# Reading a nanobody interface, side chain by side chain

Our target was a DUF433 domain-containing protein.

Target sequence: MPTVQKSLRIPDEVAKAIEEAAEASGRDFSTVANELIAEAVKMRRCPGILFADGPSGRRARIAGAGLEVWEIIATYQSLERDVERLRHAYHWLSEPQLRATLGYYAAYPEEIDRQISQNDAWTQARLAERYPSLTPDRP

Starting nanobody, numbered sequentially along the chain: QLQLVESGGGLVQAGGSLRLSCTASGSAYLWGWFRQGPGKEREFVAVIFMHTGNTYYVDSVKGRFTISRDNAKNTLYLQMNSLKSEDTAVYYCAAGLFGEDEFDYWGKGTRVTVSS

Backbone model:
Amino acid sequence: MPTVQKSLRIPDEVAKAIEEAAEASGRDFSTVANELIAEAVKMRRCPGILFADGPSGRRARIAGAGLEVWEIIATYQSLERDVERLRHAYHWLSEPQLRATLGYYAAYPEEIDRQISQNDAWTQARLAERYPSLTPDRP
Amino acid sequence: QLQLVESGGGLVQAGGSLRLSCTASGSAYLWGWFRQGPGKEREFVAVIFMHTGNTYYVDSVKGRFTISRDNAKNTLYLQMNSLKSEDTAVYYCAAGLFGEDEFDYWGKGTRVTVSS
Repeated sequence: MPTVQKSLRIPDEVAKAIEEAAEASGRDFSTVANELIAEAVKMRRCPGILFADGPSGRRARIAGAGLEVWEIIATYQSLERDVERLRHAYHWLSEPQLRATLGYYAAYPEEIDRQISQNDAWTQARLAERYPSLTPDRP
Repeated sequence: QLQLVESGGGLVQAGGSLRLSCTASGSAYLWGWFRQGPGKEREFVAVIFMHTGNTYYVDSVKGRFTISRDNAKNTLYLQMNSLKSEDTAVYYCAAGLFGEDEFDYWGKGTRVTVSS
């Protein structure tokens, strides 16, 4: 992934908060800072989406709901990308919430596809552990 | 919350065929079939990952059983061909959602008896 170098002056309070987050997670300052900057850019581009910590790290989620974008998109794919069936499946979500989710996926498909694939790989590994006779349809 | 209802079980002669159906009240991430034979533990039969369509089978049914779905009817099928007496079991439809255990939702089962 190409990177560019830029110099910034960061207020002491902000820099200290980033340093504390980096130490708490065992990550370096640049990693945490770049993550926060990328999240802020994404949230401005995609209103209604925010980021929060979860069991698998920080991931995009719908503001006002306890759902991560990748989960909803995986369900959307399960429904053959039928928006009306998605709306039925998540009938408690508003139209703006569903639009924000689909809009985020349109803007950042590689991020969401990676999260879905990571979940599939983890699930396949746990299934193979629990059901050792399980084999794929094709070798 | 997800409700699963099986149907299609019955009595069939060895070498015969039978198709099981499972209708769901909502969407799933994993959807599949288990079975429990007389005096045996419940065993995995087949599963489909709903968003990719990838399927997995236990070796003993590979080539004889086919899992498939009709998303319009929200229905999962198990086509069972070349049935053997050892396929006699109660067949359970099972499903899991994203972010949960692999199979949290179960139907009541449908009985399949293969006579020799």

Nobody measured binding here; every structure and outcome was a computed prediction.

## 1. H51Y and E102Y

We begin with two polar nanobody residues. His51 touched target Gln77, Ser78 and Ile116 and hydrogen-bonded to Asp120, while the binder's Glu102 formed salt bridges with target Arg126 and Arg130.

With tyrosine at both positions, the variant ranked far worse than the start and could not be placed reliably. Crowding at 51 or lost charge pairing at 102 could have been responsible.

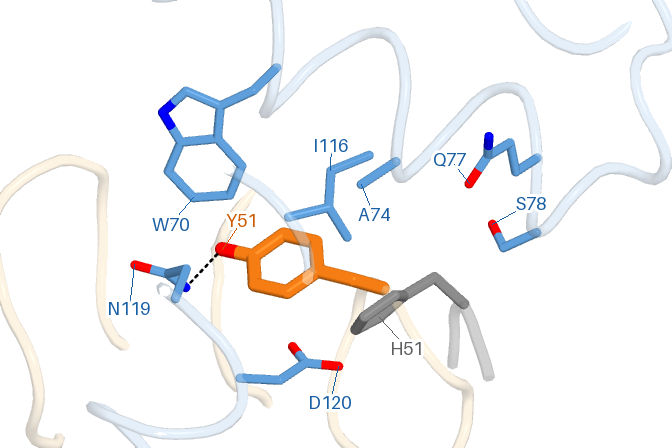
H51Y beside target Gln77, Ser78 and Asp120, with the old side chain gray, the new one orange and the target blue. The close-ups each come from a single predicted structure, whose polar contacts are dashed; some don't hold up in repeat predictions, and the text doesn't count them.

## 2. S27N, L30F and F103Q

The binder's Ser27 only grazed the target, Leu30 rested on target Thr123, and Phe103 lay against target Leu127.

Predicted affinity decreased, and the binding mode became uncertain. A polar glutamine probably suited Leu127 poorly, though the larger ring at 30 may also have interfered.

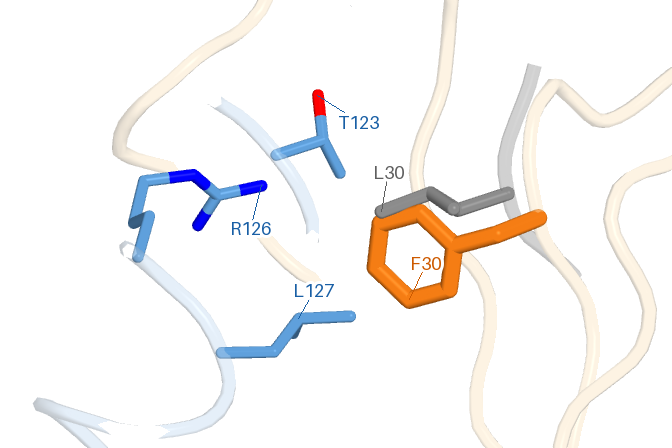
L30F near target Thr123, Arg126 and Leu127.

## 3. Y29N, F49Y and Y56I

Now consider three aromatics. Tyr29 hydrogen-bonded to Asn119, Asp120 and Thr123 on a target helix, Phe49 lay along that helix, and Tyr56 spanned target Gln124 and the strand from Leu134 to Pro136.

The calculation strongly disfavored this set and gave no dependable complex. Asparagine may have been too short for the bonds Tyr29 had made, but no single replacement could be blamed.

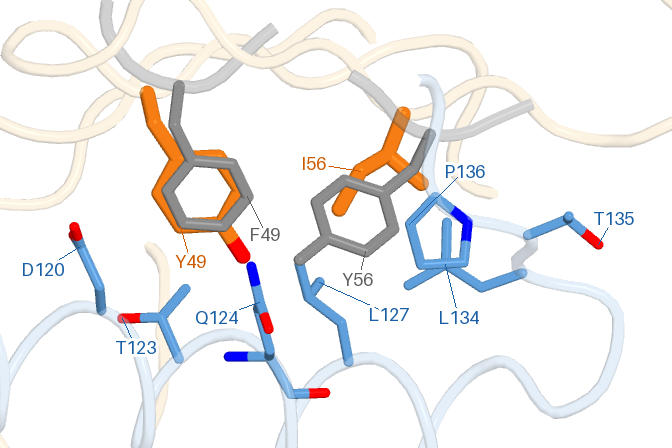
Y56I and F49Y with target Gln124, Leu127, Leu134 and Pro136.

## 4. A28P, Y29F and F49T

Tyr29 and Phe49, both on that target helix, changed again, along with Ala28, which skimmed target Ser78.

Binding was predicted to be much weaker, with no trustworthy placement. Losing the hydroxyl at 29 and the ring at 49 plausibly loosened the hold on the helix. The start remained the best design so far.

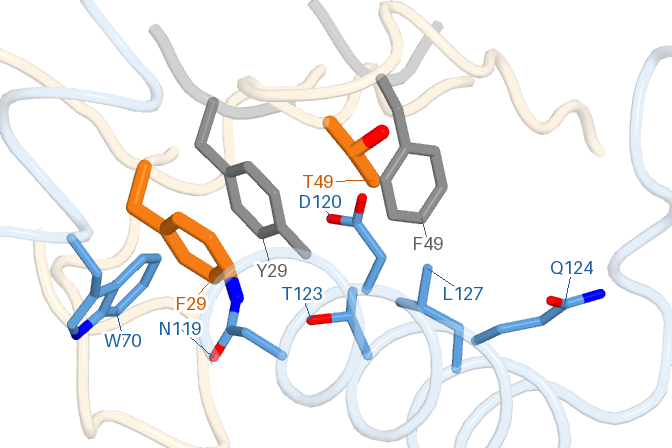
Y29F and F49T facing target Asn119, Asp120, Thr123 and Leu127.

## 5. F98I

Here we have a lone replacement. The binder's Phe98 sat against target Trp70, Glu71 and Ala74.

Isoleucine ranked better and was carried forward. It kept the same partners, while binder Ser27 gained contact with target Leu79 and His51 gained a hydrogen bond to target Gln77. A smaller hydrophobic group perhaps let the nanobody settle more closely.

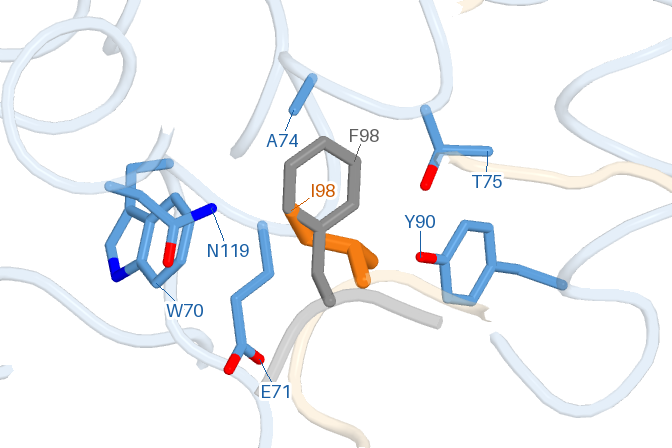
F98I against target Trp70, Glu71 and Ala74.

## 6. A28S, Y56N and G99R

Ala28 and Gly99 scarcely reached target Ser78 and Glu71, respectively. Tyr56 covered target Gln124 and the nearby strand.

Predicted affinity increased, and all three replacements joined the best design so far. Arg99 formed salt bridges with target Glu68 and Glu71 and leaned on Trp70. Asn56 hydrogen-bonded to target Gln124, and Ser28 stayed peripheral. The new charge pairing was the likeliest benefit, although it was never tested alone.

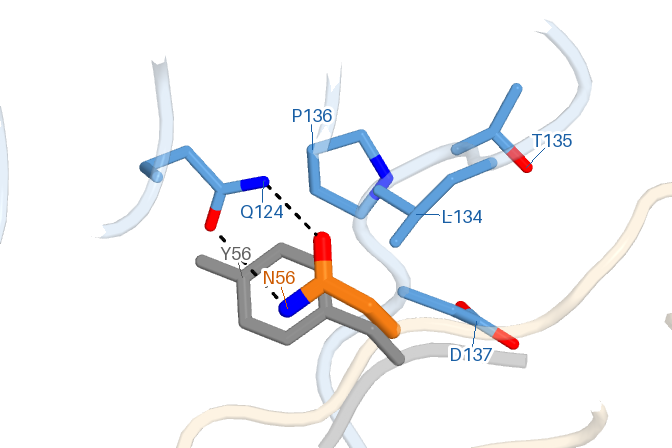
Y56N beside target Gln124, Leu134 and Pro136.

## 7. L30I and T55R

Leu30 touched target Thr123, and Thr55 shared a backbone hydrogen bond with target Asp137.

The pair was predicted to impair binding severely, leaving no reliable pose. You might expect arginine to suit an aspartate, but target Arg138 lay next door and may have repelled it. Isoleucine's different branching could also have mattered.

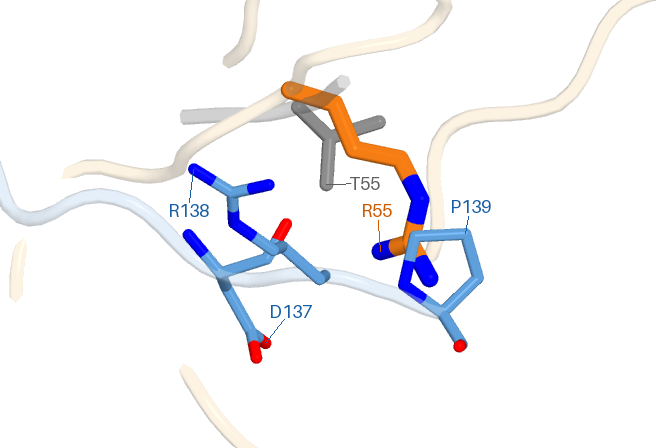
T55R, laid onto the earlier design's pose, near target Asp137, Arg138 and Pro139.

## 8. S27H, R99Q and F103Y

Ser27 contacted target Leu79, Arg99 paired with the target's Glu68 and Glu71, and Phe103 met target Leu127.

This variant ranked far worse. His27 and Tyr103 kept those neighbors, but Gln99 retained only target Trp70, and binder Phe49 came away from target Leu127. Removing the positive charge probably contributed.

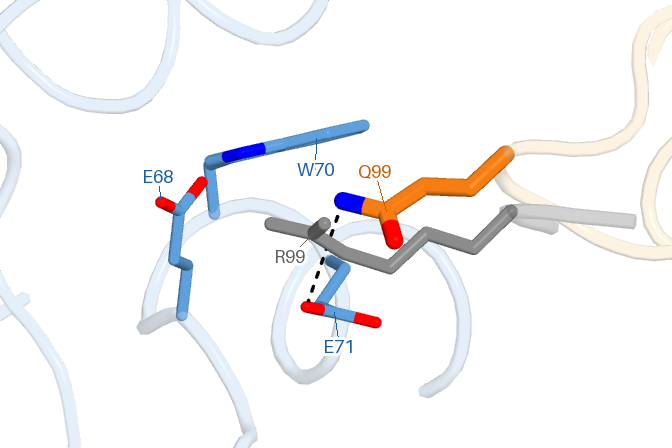
R99Q with target Glu68, Trp70 and Glu71.

## 9. Y29F, T55Q and N56P

All three old residues made hydrogen bonds to the target: Tyr29 to the helix around Asp120, Thr55 to Asp137, and Asn56 to Gln124.

Predicted affinity fell sharply. Those bonds all vanished, leaving Phe29 in faint contact and Pro56 on target Leu134. Neither phenylalanine nor proline offers a polar side chain, and proline may also have distorted the neighboring backbone.

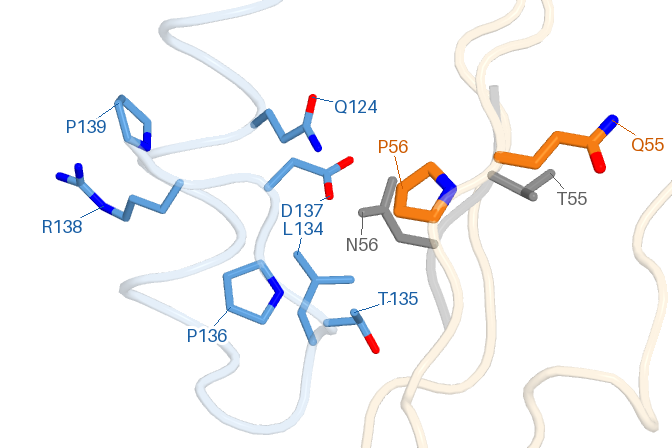
N56P and T55Q near target Gln124, Leu134 and Asp137.

## 10. F103S

This round changed only the binder's Phe103, which rested on target Leu127.

Serine was heavily disfavored by the calculation, and no convincing complex emerged. This time we can assign the cause to one replacement. The ring probably supplied hydrophobic cover, support for the nanobody's own loop, or both.

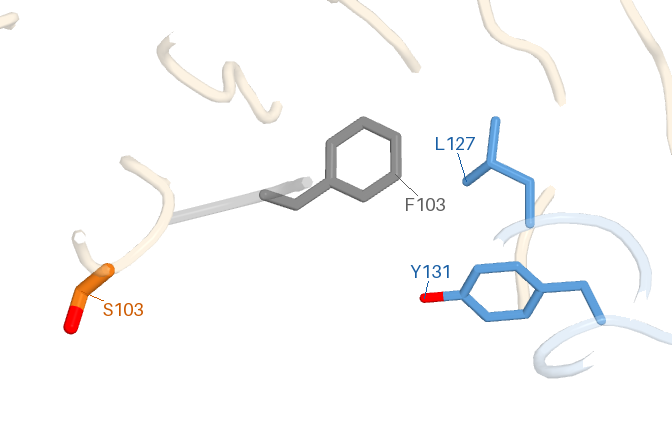
F103S, overlaid on the earlier design's pose, with target Leu127 and Tyr131.

## 11. N54D, I98L and R99S

Asn54 brushed target Arg138. Ile98 and Arg99 lay against target Trp70 and Glu71, with the arginine also reaching Glu68.

The variant was predicted to bind more weakly. Asp54 gained a salt bridge to target Arg138 and Leu98 packed as before, but Ser99 had no lasting contact. The new ion pair apparently could not offset the losses.

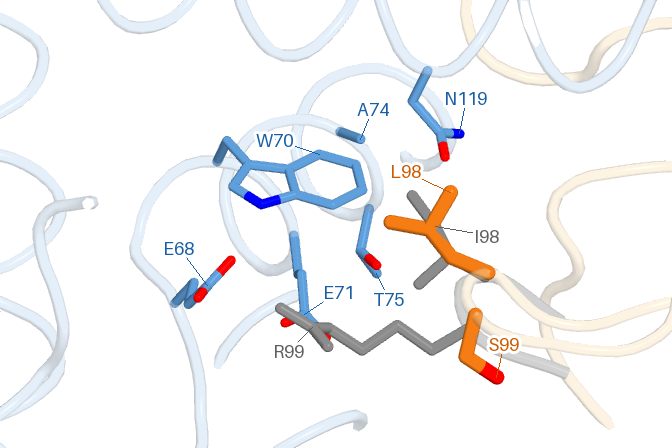
I98L and R99S beside target Glu68, Trp70 and Glu71.

## 12. S28T, M50V and N56Y

Ser28 grazed target Ser78, Met50 pressed against it, and Asn56 hydrogen-bonded to target Gln124.

The combination ranked worse. Tyr56 kept that bond and covered more of the target strand, while Thr28 and Val50 stayed by Ser78. However, binder His51 lost its backbone bond to that serine, so local gains may have cost fit elsewhere.

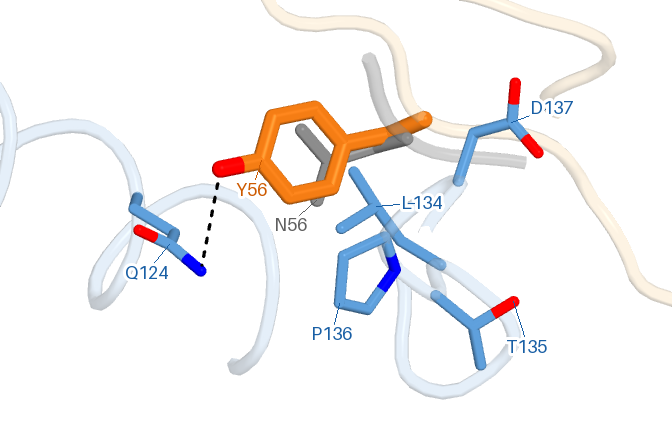
N56Y along target Gln124, Leu134, Thr135 and Pro136.

## 13. S27R, R99E and E102S

Ser27 touched target Leu79, Arg99 engaged the target glutamates, and Glu102 paired with target Arg126.

Predicted affinity dropped steeply. Arg27 made only glancing contacts, Ser102 made no steady ones, and Glu99 put a negative charge beside target Glu71. Repulsion likely compounded the loss of salt bridges.

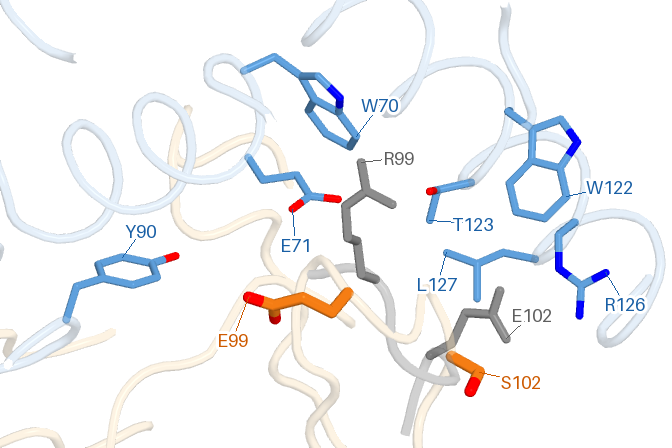
R99E and E102S with target Trp70, Glu71, Arg126 and Leu127.

## 14. T52N and G96Q

Thr52 barely reached target Asp120, and Gly96 had no consistent target partner.

Together, the replacements were predicted to improve binding, and both were kept. Neither gained contacts itself. Elsewhere, binder His51 added packing on target Ala74 and Ile116, and Thr55 added a hydrogen bond to target Asp137, while Glu102 let go of target Arg126 and Leu127. The effect may have been indirect; the contacts did not clearly explain it.

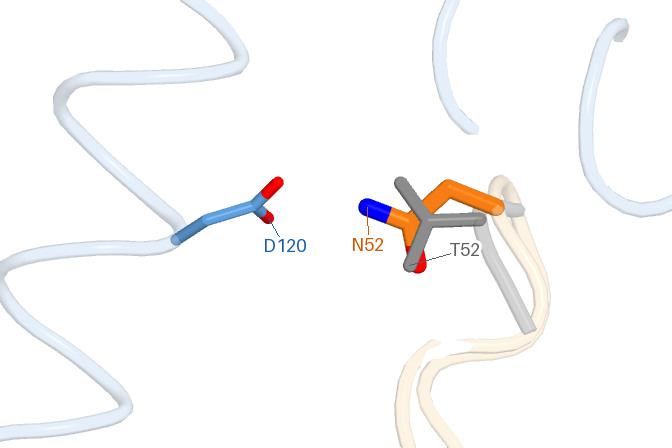
T52N near target Asp120.

## 15. S28T and Y29S

In the new best design so far, Ser28 still skimmed target Ser78, and Tyr29 bonded to target Asn119, Asp120 and Thr123.

The calculation disfavored this pair. Both new residues merely brushed Ser78, the pose shifted, and binder Leu30 left the target helix. Serine has a hydroxyl too, but presumably lacked tyrosine's reach.

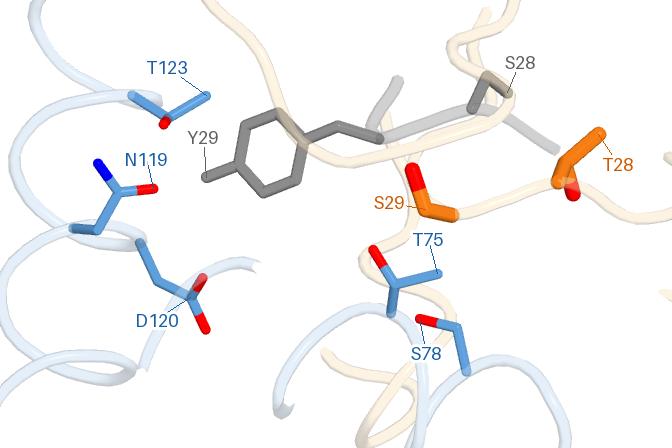
Y29S and S28T with target Ser78, Asn119, Asp120 and Thr123.

## 16. Y29Q and R99H

Tyr29 held those same helix bonds, and Arg99 bridged target Glu68 and Glu71.

The variant ranked worse and was set aside. Gln29 bonded only to target Asn119, and His99 hydrogen-bonded to target Glu71 without salt bridges. Each seemed a partial substitute, glutamine being shorter and histidine mostly uncharged.

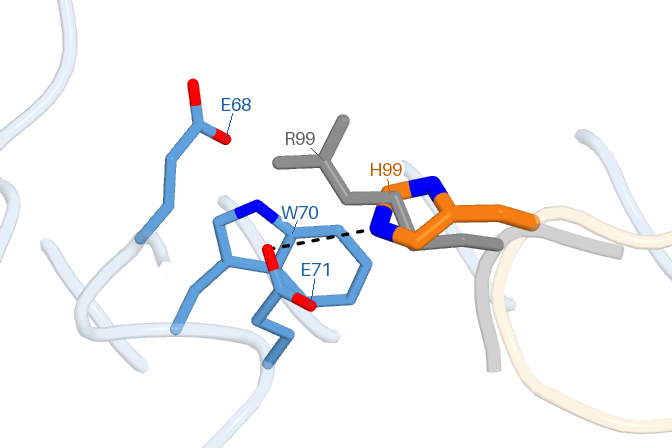
R99H beside target Glu68, Trp70 and Glu71.

## What the predictions favored

The best design overall came from round 14. It carried A28S, T52N, Y56N, G96Q, F98I and G99R, and ranked far better than the start.

Final sequence: QLQLVESGGGLVQAGGSLRLSCTASGSSYLWGWFRQGPGKEREFVAVIFMHNGNTNYVDSVKGRFTISRDNAKNTLYLQMNSLKSEDTAVYYCAAQLIREDEFDYWGKGTRVTVSS

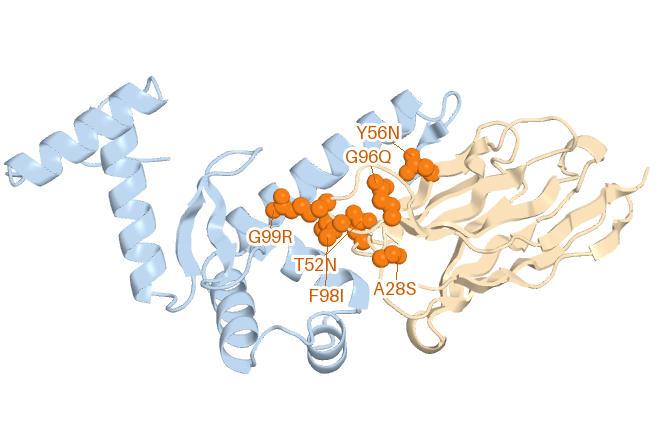
The final complex, with the target pale blue, the binder pale orange and side chains differing from the start as orange spheres.

So what did this target want? At its Glu68, Trp70 and Glu71 patch, the predictions favored a compact hydrophobic isoleucine at binder position 98 and a positive arginine at 99. Along the target helix from Asn119 to Leu127, they favored the binder's long, hydrogen-bonding Tyr29, hydrophobic Leu30 and Phe49, and polar His51 and Asn56. Acidic binder residues 101 and 102 met target Arg126 and Arg130, while Phe34 and Phe44 covered target Tyr131, and the backbone at 55, 57 and 59 paired with target residues 133 to 137.

The calculations argued against shortening Tyr29 or removing its hydroxyl, neutralizing or reversing Arg99, and putting proline at 56. They also favored keeping Phe103 over a small polar residue, even though it had no steady target contact in the final model. Only F98I and F103S were tested alone, so the other preferences remained inferences from combined replacements.